# Changing a nanobody against a DUF2188 domain protein

The target is a DUF2188 domain-containing protein from Bacillaceae, and the sequence shown may be just one domain of it.

Target sequence: MYVIARKINGKTEILKDTTSPSSKIFSDRSNAETFAKKLNVHTHSSKEWHVMETSSKQLKSIRS

The site combines one face of a helix with neighboring loops and strands, and the binder is a nanobody.

Starting binder sequence: EVQVVESGGGLVQPGGSLRLSCAASGFTATMRILSIGWYRQAPGNQHERVAIIIQGFGGEYPDSVKGRFTISRDNAKNTGYLQMNSLKSEDTAVYYCATLVVISPTDIDDYWGQGTQVTVSS

Predicted complex (target, then binder):
């Protein structure tokens, strides 16, 4: 599974779903890459947001 | 079709305040605003981002306006706001609102208004 992330002040921020505080998750890397590119265009950043591969286990451990 | 309209611009003296609004309409039931950004352009310059708010995060500002401008949004109205305080002549520009909209789980697009003039002059 894939998420869209950026680093701010040395910390990783993961893009949230638009309807909940949960992370936005993609099953297809190509869809995630296109989404991140459009987000970067809108925010006037060249590569601030990027695709990161992850798993259910990794997402749960981020809370710890 | 999604439409974005800015309002609240005008002429104000230095040190004054203005509140800009960004009303988005034409949404289907599945569309959601991911991000609202405010941008400005003075004659002869490129666009400068002055505020952005991304769902789930606070407002972000360049140093030129930090502490003076505040972005907010009302999700129920699909409307964004830019509170501009302590205005300076350097803030004179056309201000544009852009909304980044999630159209489907995997698709997004941005929509821009036509701009509203802000003039700060004594």
């Amino acid at each position: 599974m894939y998420v869209i992330a950026r680093k701010i002040n040395g910390k990783t921020e993961i893009l949230k779903d638009t309807t909940s505080p949960s992370s936005k998750i993609f099953s297809d890397r190509s869809n995630a890459e296109t989404f991140a590119k459009k987000l970067n265009v809108h925010t006037h950043s060249s590569k601030e947001w990027h695709v990161m591969e992850t798993s259910s286990k990794q997402l749960k451990s981020i809370r710890s | 079709e999604v439409q974005v309209v800015e309002s609240g611009g005008g002429l104000v003296q230095p040190g004054g305040s203005l509140r800009l609004s960004c009303a988005a309409s034409g949404f289907t039931a599945t569309m959601r605003i991911l991000s609202i950004g405010w941008y400005r352009q003075a004659p002869g310059n490129q666009h400068e981002r002055v505020a952005i708010i991304i769902q789930g995060f606070g407002g972000e500002y360049p140093d030129s306006v930090k502490g003076r401008f505040t972005i907010s949004r009302d999700n129920a109205k699909n409307t964004g706001y830019l509170q501009m305080n302590s205005l300076k002549s350097e803030d004179t520009a056309v201000y544009y609102c852009a909304t980044l909209v999630v159209i489907s789980p995997t698709d997004i697009d941005d929509y821009w208004g036509q701009g509203t003039q802000v003039t700060v002059s004594s």

Numbering is sequential along each chain and follows no antibody scheme. The target's helix presents N31, F35, K38, L39 and H42, its loops add L15 through T19, T43 and W49, and its strands supply R6 and E13. The nanobody meets them with its binding loops, CDR1, CDR2 and CDR3, and part of its framework. All structures and binding effects here are computed, not measured.

## E60Q

Q: Binder E60, in CDR2, forms a salt bridge with target R6 but lies near the like-charged target E48. What does a neutral glutamine do here?

A: Predicted binding is essentially unchanged, and E60 stays. Q60 hydrogen-bonds to target R6, so the loss of a charged attraction may be offset by relief from repulsion.

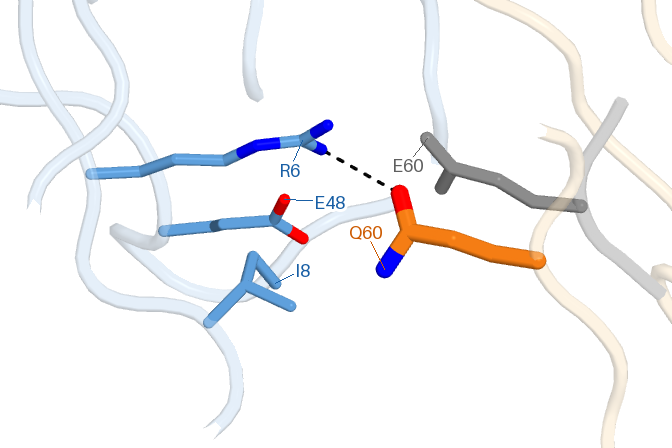
E60Q beside target R6, I8 and E48, with the old side chain in gray, the new in orange and target residues in blue. The close-ups each come from a single predicted structure, whose polar contacts are dashed; only those that persist from model to model count as bonds in the text.

## Q55H and A98F

Q: Binder Q55, in CDR2, only grazes target K16, D17 and T18, while A98, in CDR3, just reaches target H42. What happens when both become rings?

A: Predicted affinity increases, making this mutant the best design so far. H55 rests against target K16 and T18 and hydrogen-bonds to the backbone of D17, while binder F98 and W112 meet target H42. Binder Y39 and R49 lose hydrogen bonds to the target backbone. Closer packing may outweigh that loss, but neither change can be credited separately.

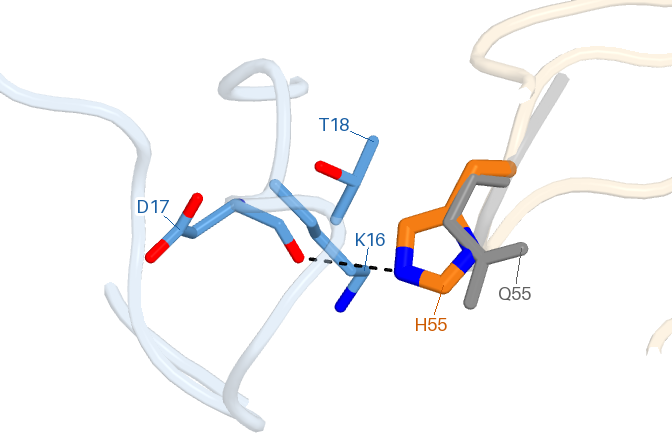
Q55H with target K16, D17 and T18.

## G56L

Q: Binder G56, in CDR2, makes only glancing contact with target K16. How does leucine fare in its place?

A: The mutant is predicted to bind far more weakly and is dropped. No reliable bound arrangement emerges, so there are no new contacts to read. Glycine may allow a backbone shape, or a close approach, that leucine cannot.

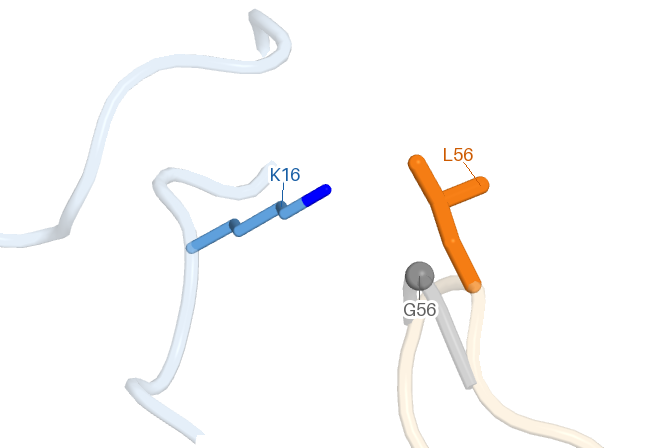
G56L with target K16.

## I52K and I108D

Q: Binder I52, in CDR2, touches target H42. Binder I108, in CDR3, lies against target F35, K38 and L39, with a backbone hydrogen bond to K38. What if both become charged?

A: Predicted binding is greatly reduced, and both isoleucines stay. The binder cannot be placed on the target with confidence. Burying charge against largely nonpolar surface is a plausible cost, though either change could be responsible.

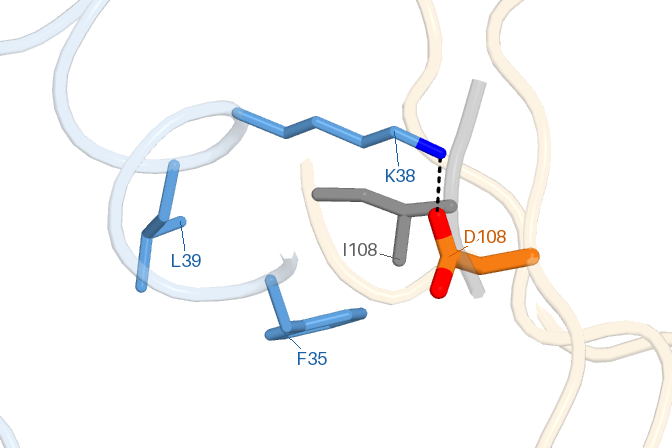
I108D with target F35, K38 and L39.

## F57A and I108P

Q: Binder F57, in CDR2, covers target E13, K16 and W49, and binder I108 meets target F35, K38 and L39. What follows from alanine at 57 and proline at 108?

A: The pair comes out behind in the prediction and is not kept. A57 merely brushes target R6 and E13. P108 keeps target F35, K38 and the backbone hydrogen bond but loses L39. Removing the broad aromatic contact is a possible cause, which this mutant alone cannot establish.

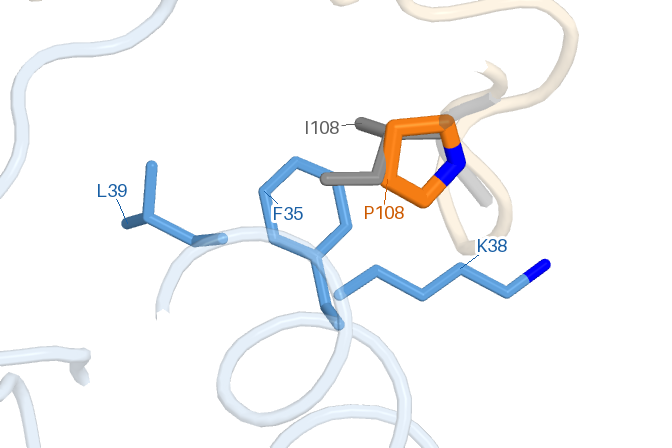
I108P with target F35, K38 and L39.

## T30S and I108P

Q: Binder T30, in CDR1, has no lasting target contact. What if it becomes serine while proline again replaces I108 against the target helix?

A: Predicted affinity stays about level, and neither change is carried forward. S30 also has no lasting contact, and P108 holds target F35 and K38 as before. Since proline is tolerated here, F57A is the likelier cause of the previous mutant's decline.

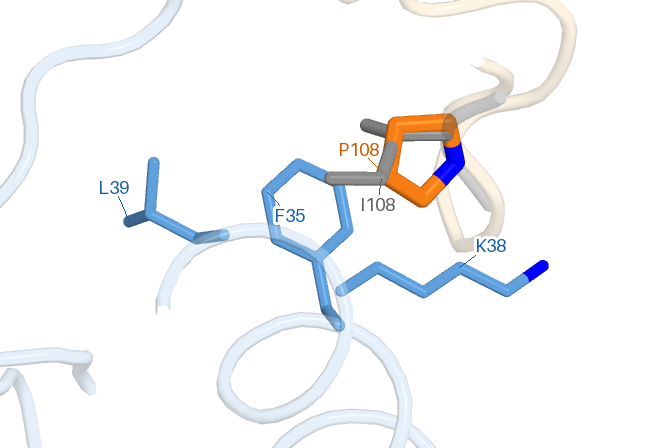
I108P beside target F35, K38 and L39.

## F98Y and T106M

Q: In the binder's CDR3, F98 leans on target H42, and T106 on target F26 and N31. What do an added hydroxyl at 98 and a longer side chain at 106 bring?

A: Together they are predicted to weaken binding, so both are set aside. Y98 and M106 touch the same target residues as their predecessors, and the contacts do not explain the decline.

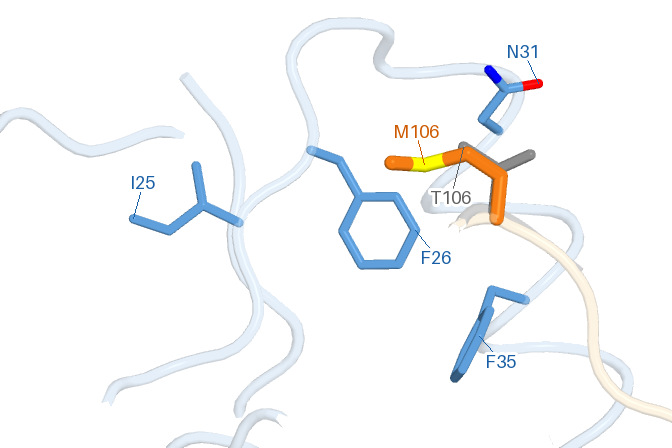
T106M with target I25, F26, N31 and F35.

## A29S

Q: Binder A29, in CDR1, makes no persistent contact with the target. What is the effect of serine?

A: The prediction hardly moves, and A29 stays. S29 does not engage the target either, which probably explains the result, although binder R49 picks up a contact with target H44.

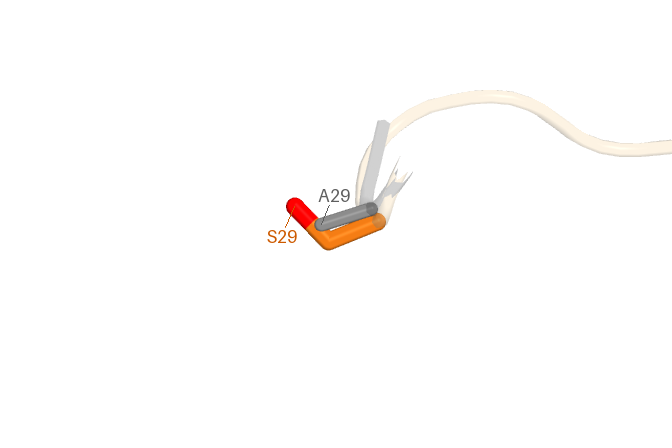
A29S, with no target residue near enough to be drawn.

## I33Y and F98Q

Q: Binder I33, in CDR1, skims target T18, and binder F98 sits against target H42. How does a mutant with tyrosine at 33 and glutamine at 98 compare?

A: It comes out about even in the prediction and is not adopted. Y33 still only skims target T18, while Q98 hydrogen-bonds to the backbone of target H42. Binder Y39 shifts its hydrogen bond from target H42 to H44, and binder L34 loses target L15 and T18. Gains and losses may cancel, and a ring at 98 appears dispensable.

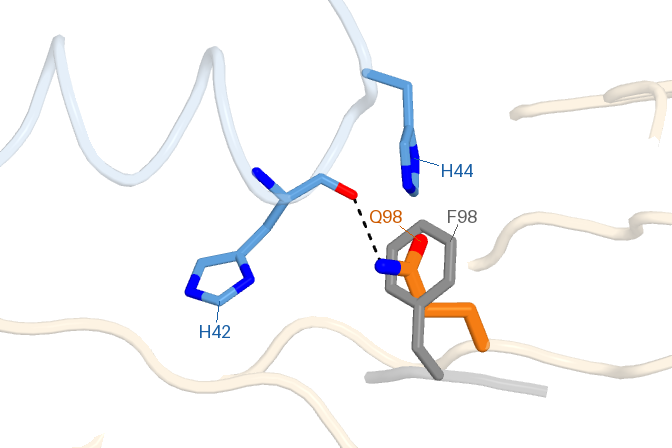
F98Q with target H42 and H44.

## F57E and F98H

Q: Binder F57 spans target E13, K16 and W49, and binder F98 contacts target H42. What if they become glutamate and histidine?

A: Predicted affinity decreases sharply, and the pair is discarded. The modelled complex is too uncertain to show contacts. Glutamate would remove the aromatic surface and put negative charge near target E13, a reading consistent with the F57A mutant, but F98H may also contribute.

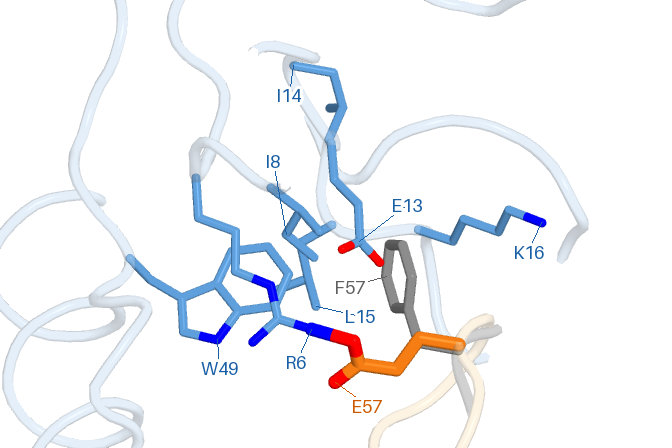
F57E with target R6, I8, E13, I14, L15, K16 and W49.

## L34Q and D110Y

Q: Binder L34, in CDR1, nestles among target L15, T18 and F35, while D110, in CDR3, scarcely reaches target H42. What do glutamine and tyrosine do there?

A: This mutant is predicted to bind more weakly and is not kept. Y110 lies against target K38, V41 and H42 and hydrogen-bonds to the backbone of K38 and L39. However, Q34 retains only target L15, binder L100 leaves target H42, and binder D107 loses its salt bridge to target K38. These losses may outweigh the tyrosine's new contacts.

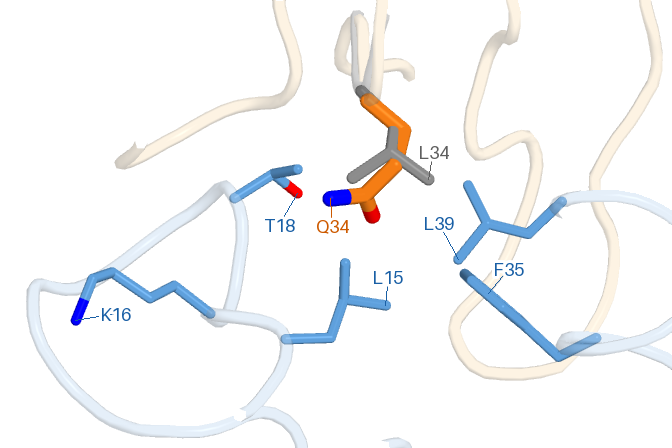
L34Q with target L15, K16, T18, F35 and L39.

## L34H

Q: What if binder L34, in contact with target L15, T18 and F35, becomes histidine with no other change?

A: Predicted binding is about the same, so leucine remains. H34 keeps those partners and adds target L39. The position seems to accept some polarity, provided the side chain still covers this patch.

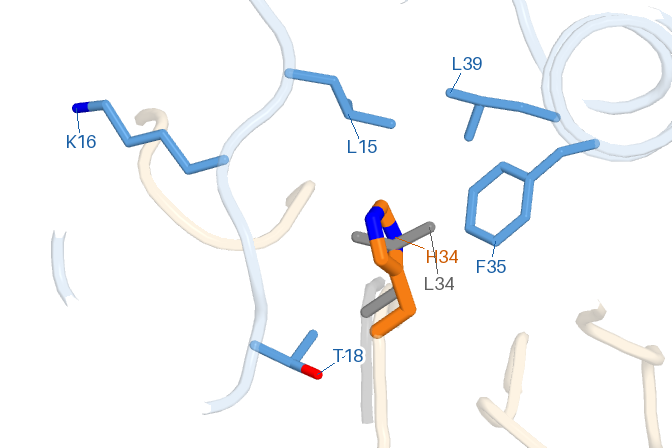
L34H with target L15, K16, T18, F35 and L39.

## S35L

Q: Binder S35, in CDR1, hydrogen-bonds to target H42 in the starting design but has no stable contact in the best design so far. What does leucine do here?

A: The change is predicted to strengthen binding, and it joins H55 and F98 in the best design so far. L35 lightly touches target L39 and H42, binder I52 gains target T43, and binder Y39 loses its hydrogen bond to H42. Leucine may fill space beside the helix, though such light contacts explain the gain only in part.

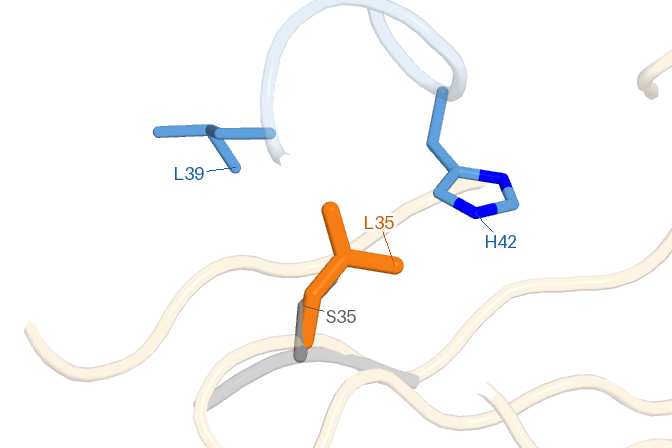
S35L with target L39 and H42.

## R32L and T106Q

Q: Binder R32, in CDR1, rests on target T18, and binder T106 on target F26 and N31. How do leucine at 32 and glutamine at 106 fare?

A: Predicted binding is reduced, and neither is retained. L32 touches target T18 and T19, and Q106 keeps its partners while adding a hydrogen bond to target N31. Binder H55 loses target K16, but the contacts mostly grow and offer no clear reason for the decline.

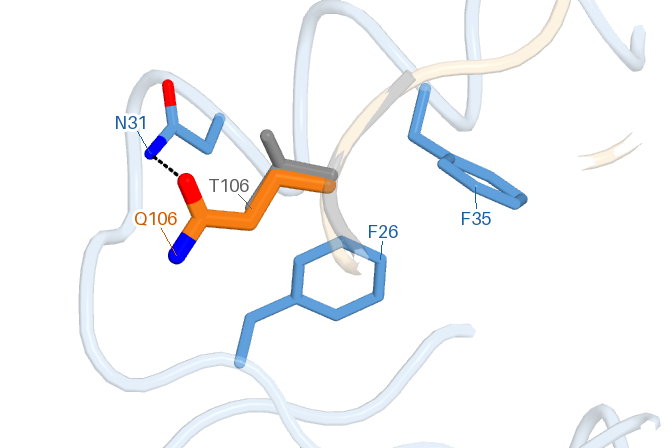
T106Q with target F26, N31 and F35.

## F98A and I108A

Q: Binder F98 presses on target H42, and binder I108 on target F35, K38 and L39. What happens when both CDR3 residues shrink to alanine?

A: The mutant is predicted to bind more tightly and becomes the best design so far, with position 98 back at its starting residue. A98 only grazes target H42, while A108 keeps target F35 and the backbone hydrogen bond to K38. Binder Y39 regains its hydrogen bond to target H42, binder I52 also meets H42, and binder L100 reaches target K38. Smaller side chains may let these neighbors settle against the helix, though each change's share is unknown.

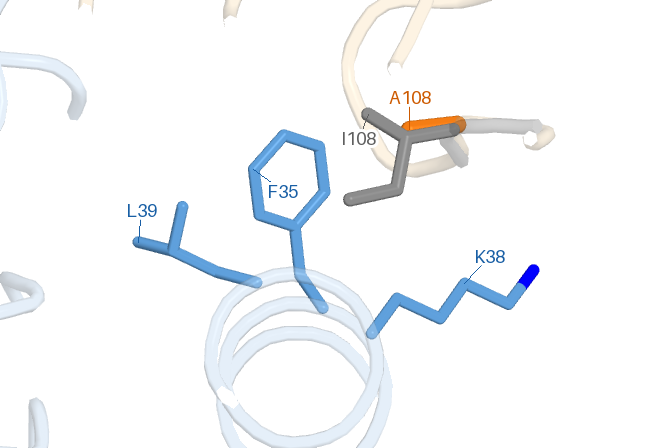
I108A with target F35, K38 and L39.

## H55T

Q: Binder H55 now touches target T18 and hydrogen-bonds to the backbone of target D17. What is the effect of threonine at this CDR2 position?

A: Predicted affinity decreases, so histidine stays. T55 makes only faint contact with target T18, the hydrogen bond is gone, and binder F57 loses target K16. Threonine is probably too short to reach this loop well, which suggests that H55 contributed to the earlier gain alongside A98F.

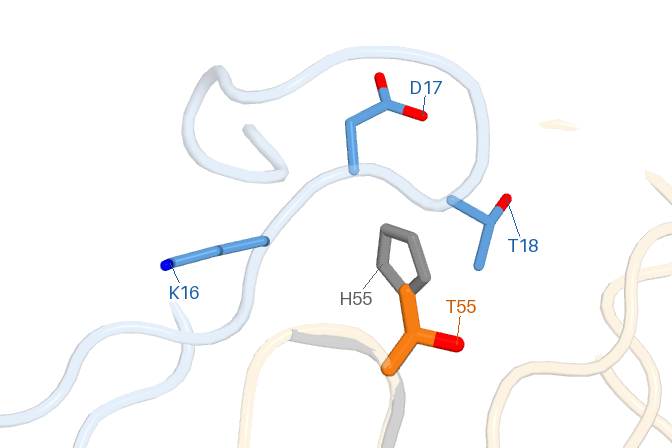
H55T with target K16, D17 and T18.

## T106L

Q: Binder T106, in CDR3, lies against target F26 and N31. What if leucine takes its place?

A: Predicted binding is effectively unchanged, and threonine is retained. L106 meets the same target residues, while binder L34 loses target L15. The threonine hydroxyl seems unnecessary, and extra nonpolar bulk brings no evident benefit.

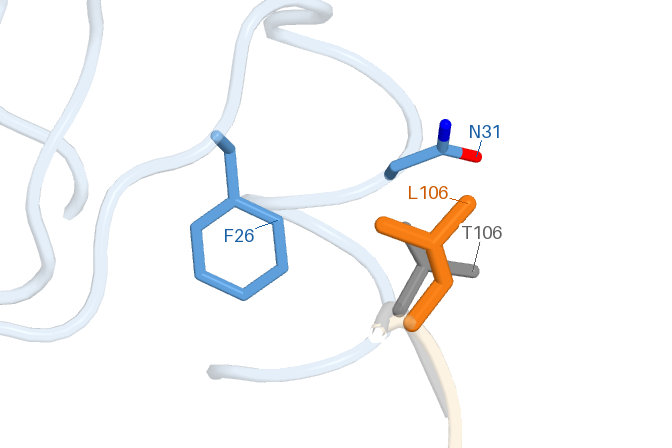
T106L with target F26 and N31.

## I54Q

Q: Binder I54, in CDR2, sits against target W49. How does glutamine compare?

A: It comes out behind in the prediction, and isoleucine stays. Q54 still touches target W49, but binder L34, I52 and F57 lose target L15, T43 and K16, respectively. A branched nonpolar side chain may suit the tryptophan better and help seat the surrounding residues.

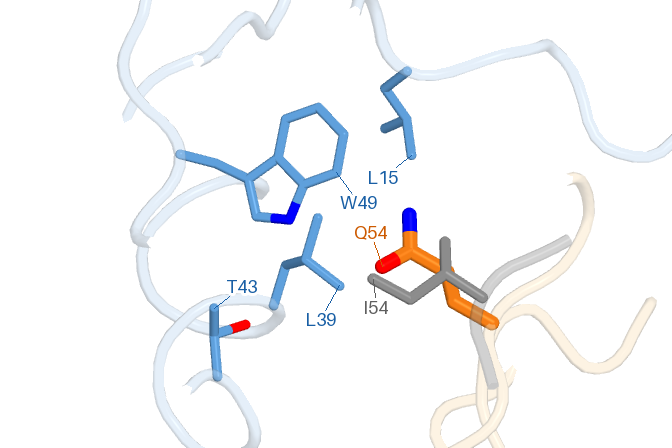
I54Q with target L15, L39, T43 and W49.

## The design with S35L, Q55H and I108A

The best design overall carries S35L, Q55H and I108A. It is predicted to bind far more tightly than the starting design, and its interface is modelled with confidence.

Final binder sequence: EVQVVESGGGLVQPGGSLRLSCAASGFTATMRILLIGWYRQAPGNQHERVAIIIHGFGGEYPDSVKGRFTISRDNAKNTGYLQMNSLKSEDTAVYYCATLVVISPTDADDYWGQGTQVTVSS

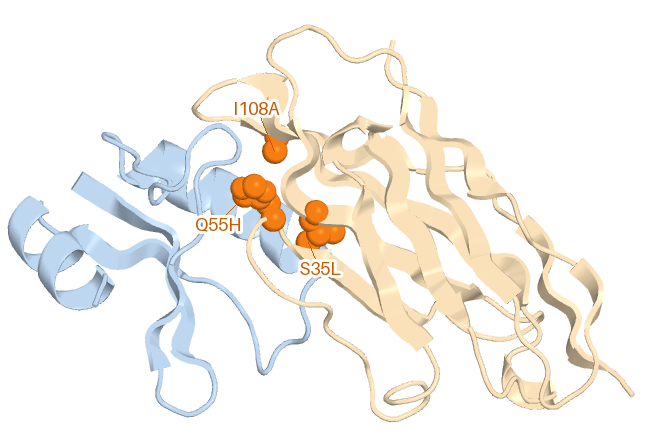
The whole final complex, with the target in pale blue, the binder in pale orange and the side chains that differ from the start as orange spheres.

## What this target wants from a binder

Around target E13, K16 through T18 and W49, the predictions favor a CDR2 with nonpolar I54, a histidine at 55 that reaches the D17 backbone, glycine at 56 and an aromatic ring at 57. Single changes support the first three, while the case for F57 rests on paired changes.

Along the target helix, they favor mostly nonpolar side chains of suitable size: leucine or histidine at binder 34 against target F35, leucine at binder 35 beside target H42, and alanines at binder 98 and 108, taken together. In the final model, binder Y39, I52, L100 and D110 also surround target H42, and binder D107 and D109 form salt bridges with target K38. There is some freedom at binder 29, 60 and 106, where serine, glutamine and leucine, respectively, leave predicted binding about level.

The predictions argue against glutamine at binder 54, threonine at 55 and, especially, bulk at 56. Paired changes also suggest avoiding charge at 52, 57 or 108. Added contacts alone are a poor guide, since a mutant can gain hydrogen bonds and still be predicted to bind more weakly.